A phenylalanine juts from a helix of this target, a bacterial family 2 glycosyltransferase, offering an aromatic ring amid mostly polar and charged neighbors. The binder is an antibody Fv. Its residues are marked HC or LC, for heavy or light chain, and unmarked residues are the target's. Numbering runs sequentially along each chain.

Target sequence: MDKKTVSLIIPCYNEENNIRFACQEISQVCSKLHHKYEFEALFVDDGSTDNTVLEITQLKKKHPNIELIEFSKNFGKEIATTAGIHNCQGDCCVIIDADMQYPIEKLPEFLDKWEQGNEVVVGIRDKKRQIIL

Starting design: VH: DVQLQESGPSLVKPSQTLSLTCSVTGDSIEGQTWSWIRKFPGNRLEYMGFVFDDEDNYYNPSLKSRISITRDTSKNQYYLDLNSVTTEDTATYYCANLGDGYWGQGTLVTVSA VL: DIVLTQSPATLSVTPGNSVSLSCRASQSVKKRLHWYQQKSHESPRLLIKYSNMKESGIPSRFSGSGSGTDFTLSINSVETEDFGMYFCQQQDNPSRTFGGGTKLEIK

The two are predicted to dock like this:
């Protein structure tokens, strides 16, 4: 019996003021979905020069399902996103901007569409679909 | 489903502390943001603040020295304390989960000698 | 802090006509602007999130638009049940503020 895992990929560059609130908004949506899914969050720090990494590190202490990849310098959002996709463990990946410009409240809708339109192999890292927010 | 219910005094004297409770049923308060909002006579709404967990909250700067918002997960309740009230704090007080659009019925608190 | 200015303060309309309500922010809130309806003796009701995302159960005659500082709530063919107060609210973290409201009343 398999409960699917959803990996949330959060690329970050100088987002010290947004990390805390991204976590809150993600938590609120995920709390309504934990009966169907398990969630992991992978923050990819793209070489931030502010307190972004410190903020993420504090979140990791409180939340065992949060992970961090830290770049030595800024490589750009596309590279940070790709690193997140390659390092996630979930059955699908969802890209979330750290400033929460896209409403995370659409996540259940996107996950429903994902499940309707695929022949998913549980436990795979070779999933055919990605949800890009 | 999820319901929010405010409780507390309807009359508070100036200089006292206004204390309200929001009781939440139908879901756990853990992992969610819980707000207090008030509506003044004349239909003006003011966002007062939120609590997410014991260490993660936000207060409106205009209230920052007087307000405290806390929670008790074992009772599934969260609280508003507003110190040193004046007649200008007379309002209908709402508890709310703004992310999900759930609001309590509101409770009128009058500050009067 | 971020001030939201709603105009007009009162809008009188004959049912069947269409209206637009304005909300202007003192600085950009991007798309993090929400619209509420409040009728007498009721709690606020969320209509629109994030400028243009209509909530479940809200009639199709309601729509929202705008980004940055200028936002509009439109009601096509107003019905008698639509009269009441309308508030905008911004969520440009950590700040949360409400506009002063627009009263929609029967002409």
């Amino acid at each position: 019996m398999d409960k699917k895992t959803v990996s949330l990929i959060i690329p970050c560059y100088n987002e010290e003021n947004n990390i805390r609130f991204a976590c809150q908004e993600i938590s609120q949506v995920c709390s309504k979905l934990h009966h169907k899914y398990e969630f992991e969050a992978l923050f990819v720090d793209d070489g931030s020069t502010d307190n972004t990494v410190l903020e993420i590190t504090q979140l990791k202490k409180k939340h065992p399902n949060i992970e961090l990849i830290e770049f030595s310098k800024n490589f750009g959002k596309e590279i940070a996103t790709t690193a997140g996709i390659h390092n996630c463990q979930g059955d699908c990946c969802v890209i979330i901007d750290a400033d929460m410009q896209y409403p995370i409240e659409k996540l259940p809708e996107f996950l429903d569409k994902w499940e309707q339109g695929n022949e998913v192999v549980v436990g795979i890292r070779d999933k055919k679909r990605q949800i890009i927010l | 489903d999820v319901q929010l219910q405010e409780s507390g005094p309807s009359l508070v004297k100036p200089s006292q502390t206004l204390s309200l409770t929001c009781s939440v049923t139908g879901d756990s308060i853990e992992g969610q943001t819980w707000s207090w909002i008030r509506k003044f006579p004349g239909n003006r709404l003011e966002y007062m603040g939120f609590v997410f967990d014991d260490e993660d909250n936000y207060y409106n700067p205009s209230l920052k020295s007087r307000i405290s918002i806390t929670r008790d997960t074992s009772k599934n309740q969260y609280y508003l304390d507003l110190n040193s009230v004046t007649t200008e704090d007379t309002a209908t007080y709402y508890c709310a989960n703004l992310g999900d659009g759930y609001w309590g019925q509101g409770t009128l608190v009058t500050v009067s000698a | 802090d971020i001030v939201l200015t709603q105009s007009p303060a009162t809008l009188s309309v004959t049912p069947g006509n269409s209206v637009s309500l304005s909300c202007r922010a003192s600085q950009s809130v991007k798309k993090r602007l929400h619209w509420y309806q409040q009728k007498s003796h009721e709690s606020p009701r969320l209509l629109i999130k994030y400028s243009n995302m209509k909530e479940s159960g809200i009639p199709s005659r309601f729509s929202g638009s705008g980004s940055g500082t200028d936002f509009t709530l439109s009601i096509n063919s107003v019905e008698t049940e639509d009269f009441g107060m309308y508030f905008c609210q911004q969520q440009d973290n950590p700040s949360r503020t409400f506009g002063g409201g627009t009263k929609l009343e029967i002409k």

Every structure and effect on binding here is computed, with no experiment behind it. Each step alters the best design so far, called the template.

We begin with HC Phe50→Tyr, which is worth a look because it is predicted to impair binding. In CDR-H2, the phenylalanine rests against Phe21 and Gln24. Tyrosine hydrogen-bonds to Gln24 but leaves Phe21, while LC Arg32 and LC Asn93 lose their bonds to Glu25. The hydroxyl probably disturbs more than it adds, and the template stands.

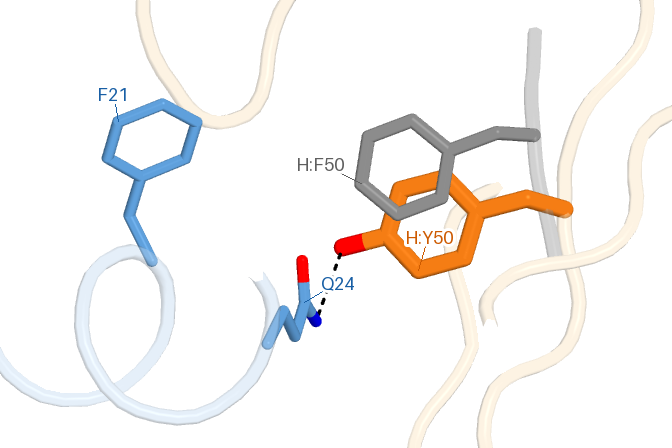
HC Phe50→Tyr beside Phe21 and Gln24, with the old side chain gray, the new one orange and target residues blue. Dashes in these pictures mark polar contacts in a single prediction; the text goes by what most predictions agree on, which may be fewer bonds.

What HC Thr33→Ile with HC Gly99→Met produces is tighter predicted binding. In CDR-H1, isoleucine keeps the backbone hydrogen bond to Gln28 and adds contact with Gln24 and Glu25. In CDR-H3, methionine lies along Glu25, Gln28 and Glu105, where glycine had little reach. Polar side chains have nonpolar stems, and covering them plausibly helps, though we cannot divide the credit. Both changes enter the template.

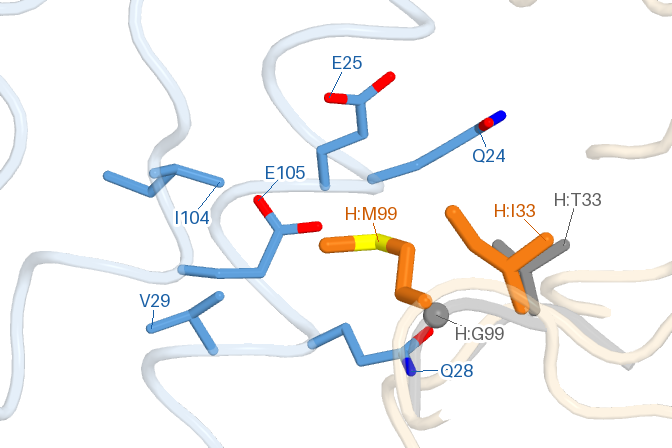
HC Thr33→Ile and HC Gly99→Met near Gln24, Glu25, Gln28 and Glu105.

The variant with HC Gly31→Asn and HC Glu55→Asp is predicted to be better able to bind. In CDR-H1, glycine's backbone hydrogen bonds to Ser27 and Gln28 give way to glancing contacts with these residues and Ser31. In CDR-H2, the aspartate just brushes Lys62, where glutamate had no lasting partner. These contacts do not explain the gain, but both changes are kept.

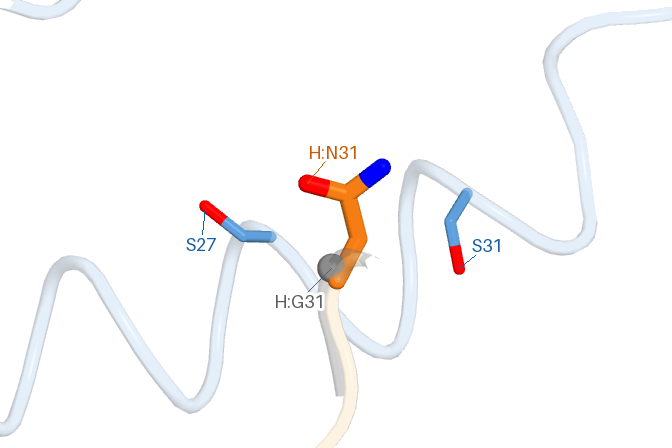
HC Gly31→Asn with Ser27 and Ser31.

LC Pro94→Leu deserves a look, because in the model it impairs binding. This CDR-L3 proline sits against Phe21. Leucine touches Arg20 as well, but HC Phe50 loses Phe21 and HC Ile33 loses Glu25. A larger side chain may unsettle the fit around the ring, so proline stays.

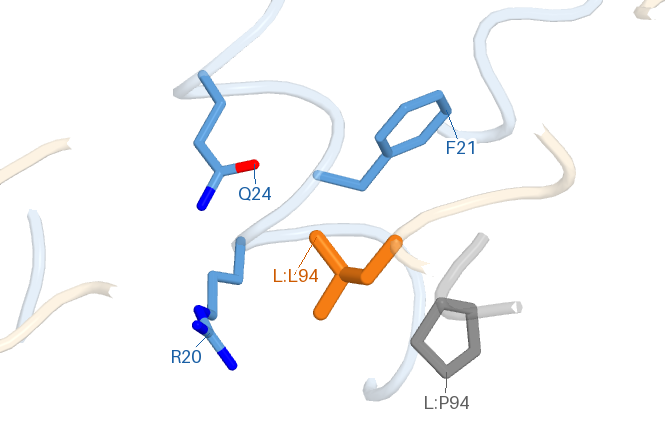
LC Pro94→Leu among Arg20, Phe21 and Gln24.

What LC Pro94→Glu produces is much weaker predicted binding. Glutamate keeps Phe21, forms a salt bridge with Arg20 and hydrogen-bonds to Gln24. Yet the heavy-chain contacts lost with leucine vanish again, as does the bond from HC Asn97 to Gln28. Compact, rigid proline seems to suit this spot better than either longer residue, and it remains.

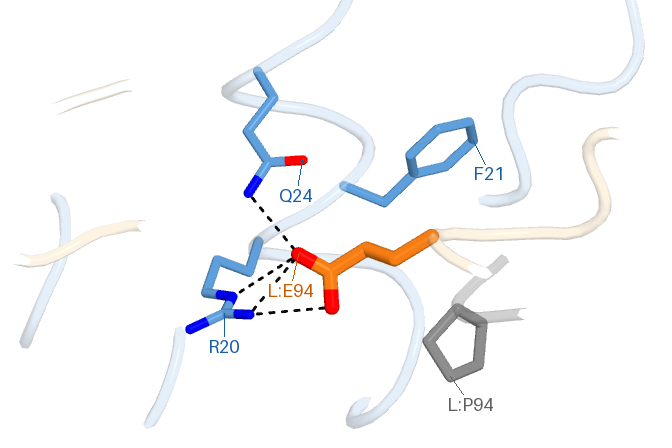
LC Pro94→Glu among Arg20, Phe21 and Gln24.

HC Tyr58→Phe with LC Asn93→Thr is expected to leave the binder about as able to bind. Both old residues, in CDR-H2 and CDR-L3, touch Phe21, and the asparagine also hydrogen-bonds to Glu25. Neither replacement holds a steady contact. A new bond from LC Gln91 to Glu25 may compensate, and the template is unchanged.

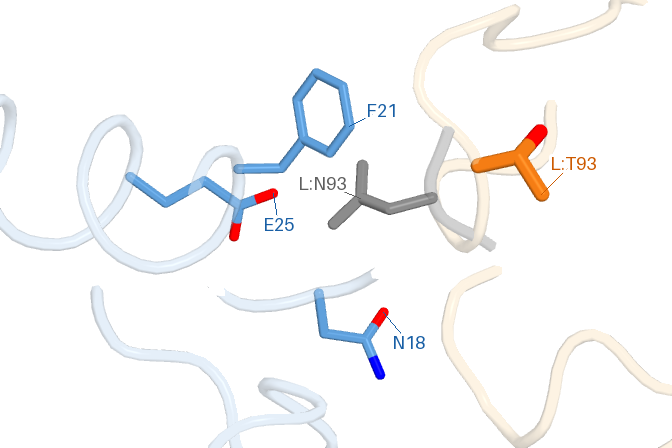
LC Asn93→Thr near Asn18, Phe21 and Glu25.

LC Tyr50→Asp with LC Arg96→Pro merits a look, because it is predicted to impair binding. The CDR-L2 tyrosine lies against Pro103 and Glu105, hydrogen-bonding to the latter. Aspartate keeps Pro103 but brings its negative charge close to Glu105. In CDR-L3, proline gives up arginine's faint contact with Glu25. Repulsion is a plausible cost, although either change could be responsible, and neither is kept.

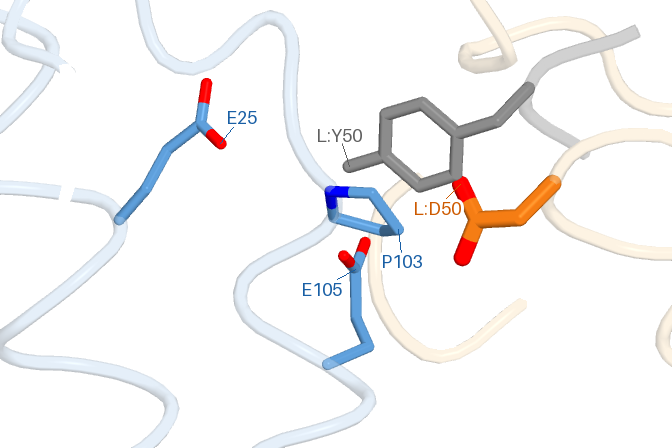
LC Tyr50→Asp with Glu25, Pro103 and Glu105.

What HC Asp100→Tyr with LC Tyr50→Asp produces is weaker computed binding. The CDR-H3 aspartate hydrogen-bonds to Gln28 and forms a salt bridge with Lys32, whereas tyrosine merely leans on Lys32. The new LC aspartate only skims Gln101 and Pro103. Losing a charge pair and an aromatic surface could each matter, and the template stands.

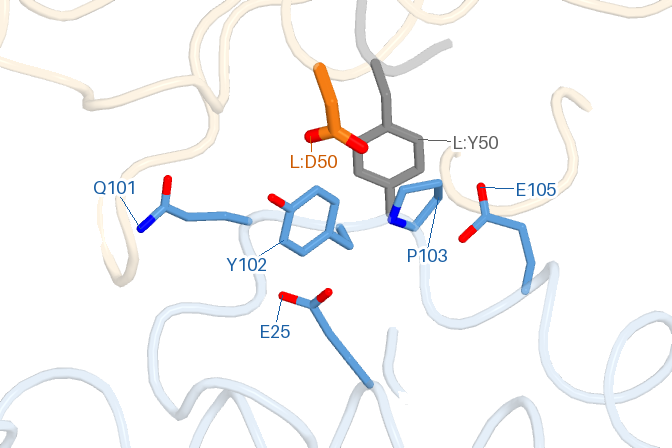
LC Tyr50→Asp near Gln101, Pro103 and Glu105.

The LC Arg32→Tyr variant is predicted to be far less able to bind. From CDR-L1, arginine forms a salt bridge with Glu25 and hydrogen-bonds to the Met100 backbone, tying the target's helix to its loop. Tyrosine keeps the backbone bond and meets Pro103, but the salt bridge goes, and HC Phe50 parts from Phe21 and Gln24. The positive charge probably anchors this region, so arginine stays.

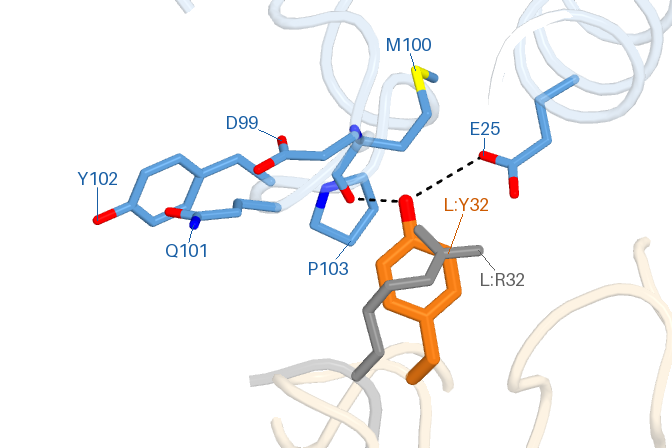
LC Arg32→Tyr with Glu25, Met100 and Pro103.

HC Asp56→Tyr with HC Asp100→Leu is worth examining, because it greatly impairs predicted binding. In CDR-H2, tyrosine contacts Arg20 and Phe21 but forfeits aspartate's salt bridge with Arg20 and hydrogen bond to Gln24. Leucine scarcely reaches Gln28 and Lys32. Nonpolar surface appears a poor substitute for charge pairing at the ends of this helical patch, though the two changes are not separated. Both are dropped.

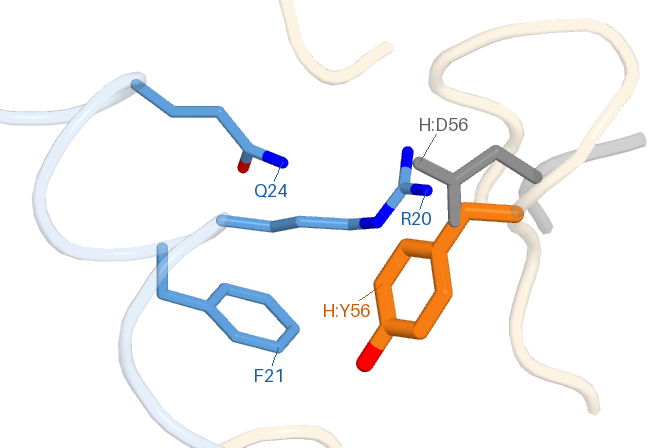
HC Asp56→Tyr near Arg20, Phe21 and Gln24, with the old binder laid onto the new pose.

What HC Phe52→Thr produces is far weaker modelled binding. The CDR-H2 ring spans Gln24 and Ser27, while threonine reaches only Gln24. Across the interface, LC Lys30 loses its salt bridge with Asp99. A broad side chain seems to help seat the binder on the helix, and phenylalanine is retained.

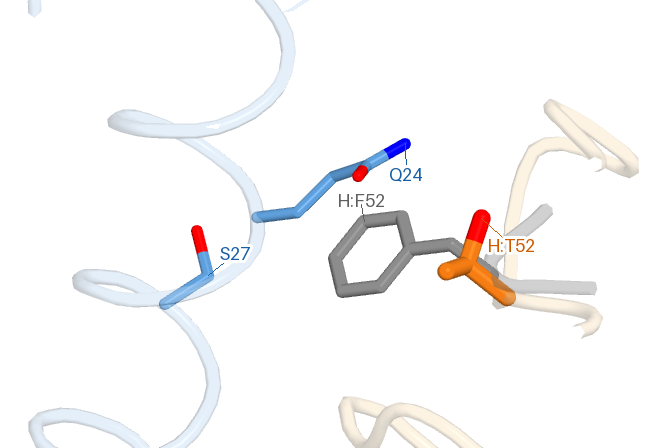
HC Phe52→Thr against Gln24 and Ser27.

The HC Asn31→Thr variant is expected to be about as able to bind. Threonine settles against Ser27 and Ser31, which asparagine only grazes, while LC Arg32 loses touch with Gln101. This position apparently accepts either small polar residue, and the template keeps asparagine.

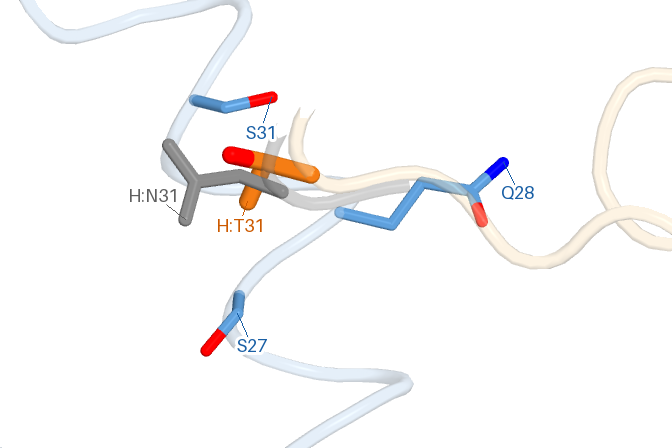
HC Asn31→Thr with Ser27, Gln28 and Ser31.

HC Asn31→Gly with LC Asn93→Gly deserves a look, because it is predicted to impair binding. The HC glycine recovers its backbone bonds to Ser27 and Gln28. The LC glycine loses the Glu25 hydrogen bond and makes only slight contact with Asn18 and Phe21. Added flexibility or lost surface in either loop could be the cost, and both asparagines stay.

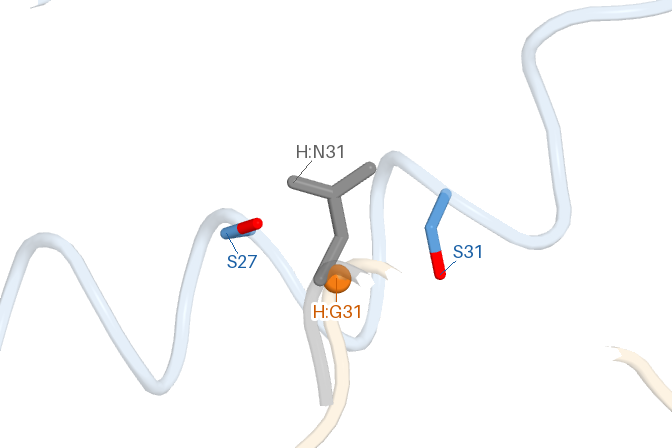
HC Asn31→Gly with Ser27 and Ser31.

What LC Lys49→Gly produces is tighter predicted binding. This framework lysine forms a salt bridge with Glu105, and glycine contacts nothing steadily. Its neighbor LC Tyr50 also leaves Glu105, and now lies along Gln101, Tyr102 and Pro103. Removing the lysine may free the ring to fit the target's loop, a fit apparently worth more than the salt bridge. The change joins the template.

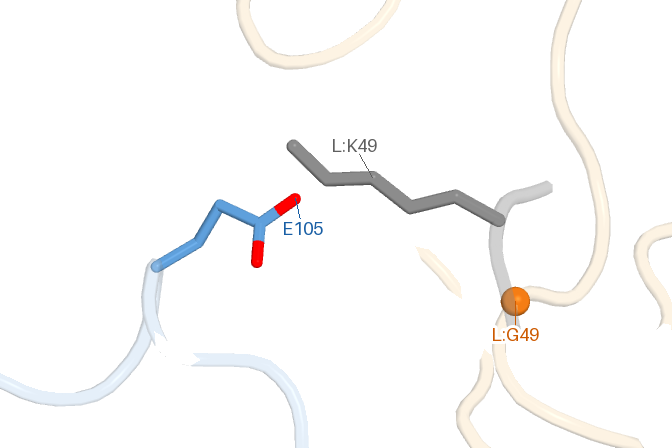
LC Lys49→Gly with Glu105.

The variant with HC Asp56→Thr and LC Tyr50→Lys is predicted to be far less able to bind. Threonine holds Arg20 by a hydrogen bond instead of a salt bridge and releases Gln24. Lysine moves toward Met100, leaving Tyr102 and Pro103. The whole binder shifts, and HC Asp27 and HC Gln32 lose Lys32. Either change could drive this, and neither is kept.

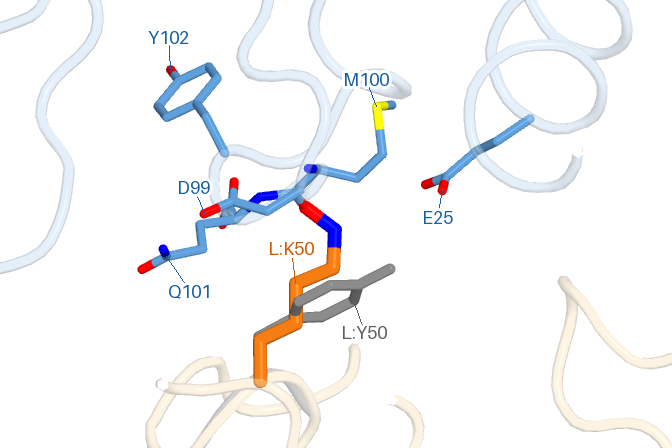
LC Tyr50→Lys near Met100, Gln101 and Tyr102, with the old binder laid onto the new pose.

The best design therefore carries HC Gly31→Asn, HC Thr33→Ile, HC Glu55→Asp, HC Gly99→Met and LC Lys49→Gly. Its modelled interface is confident, and its predicted binding is far better than at the start.

Final design: VH: DVQLQESGPSLVKPSQTLSLTCSVTGDSIENQIWSWIRKFPGNRLEYMGFVFDDDDNYYNPSLKSRISITRDTSKNQYYLDLNSVTTEDTATYYCANLMDGYWGQGTLVTVSA VL: DIVLTQSPATLSVTPGNSVSLSCRASQSVKKRLHWYQQKSHESPRLLIGYSNMKESGIPSRFSGSGSGTDFTLSINSVETEDFGMYFCQQQDNPSRTFGGGTKLEIK

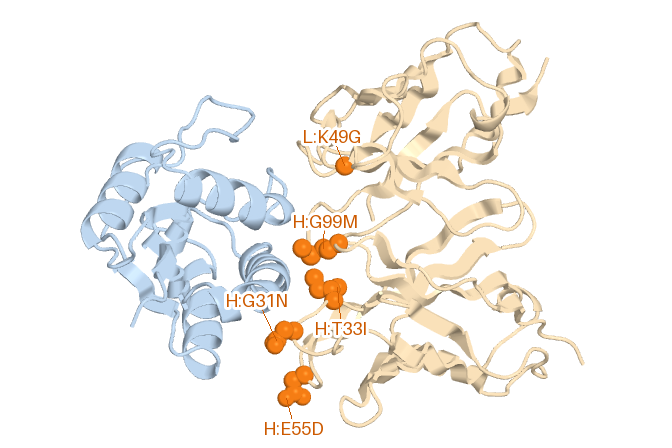
The final complex, with the target pale blue, the binder pale orange and side chains that differ from the start as orange spheres.

The predictions favor nonpolar cover for the target's helix, with charged partners around it. Phe21, Gln24 and Ser27 suit phenylalanines at HC 50 and HC 52 and a compact proline at LC 94, while Glu25 calls for arginine at LC 32. Evidence from paired changes supports isoleucine at HC 33 and methionine at HC 99 over the middle of the helix, aspartates at HC 56 and HC 100 facing Arg20 and Lys32, and tyrosine at LC 50 along the loop from Gln101 to Pro103. Beside that tyrosine, glycine is preferred to lysine at LC 49, and HC 31 tolerates asparagine or threonine.

The predictions argue against a hydroxyl at HC 50, a small residue at HC 52, longer side chains at LC 94, an acid near Glu105, and giving up the charge pairs with Arg20, Glu25 and Lys32. A salt bridge elsewhere seems worth having only if the surrounding fit survives it.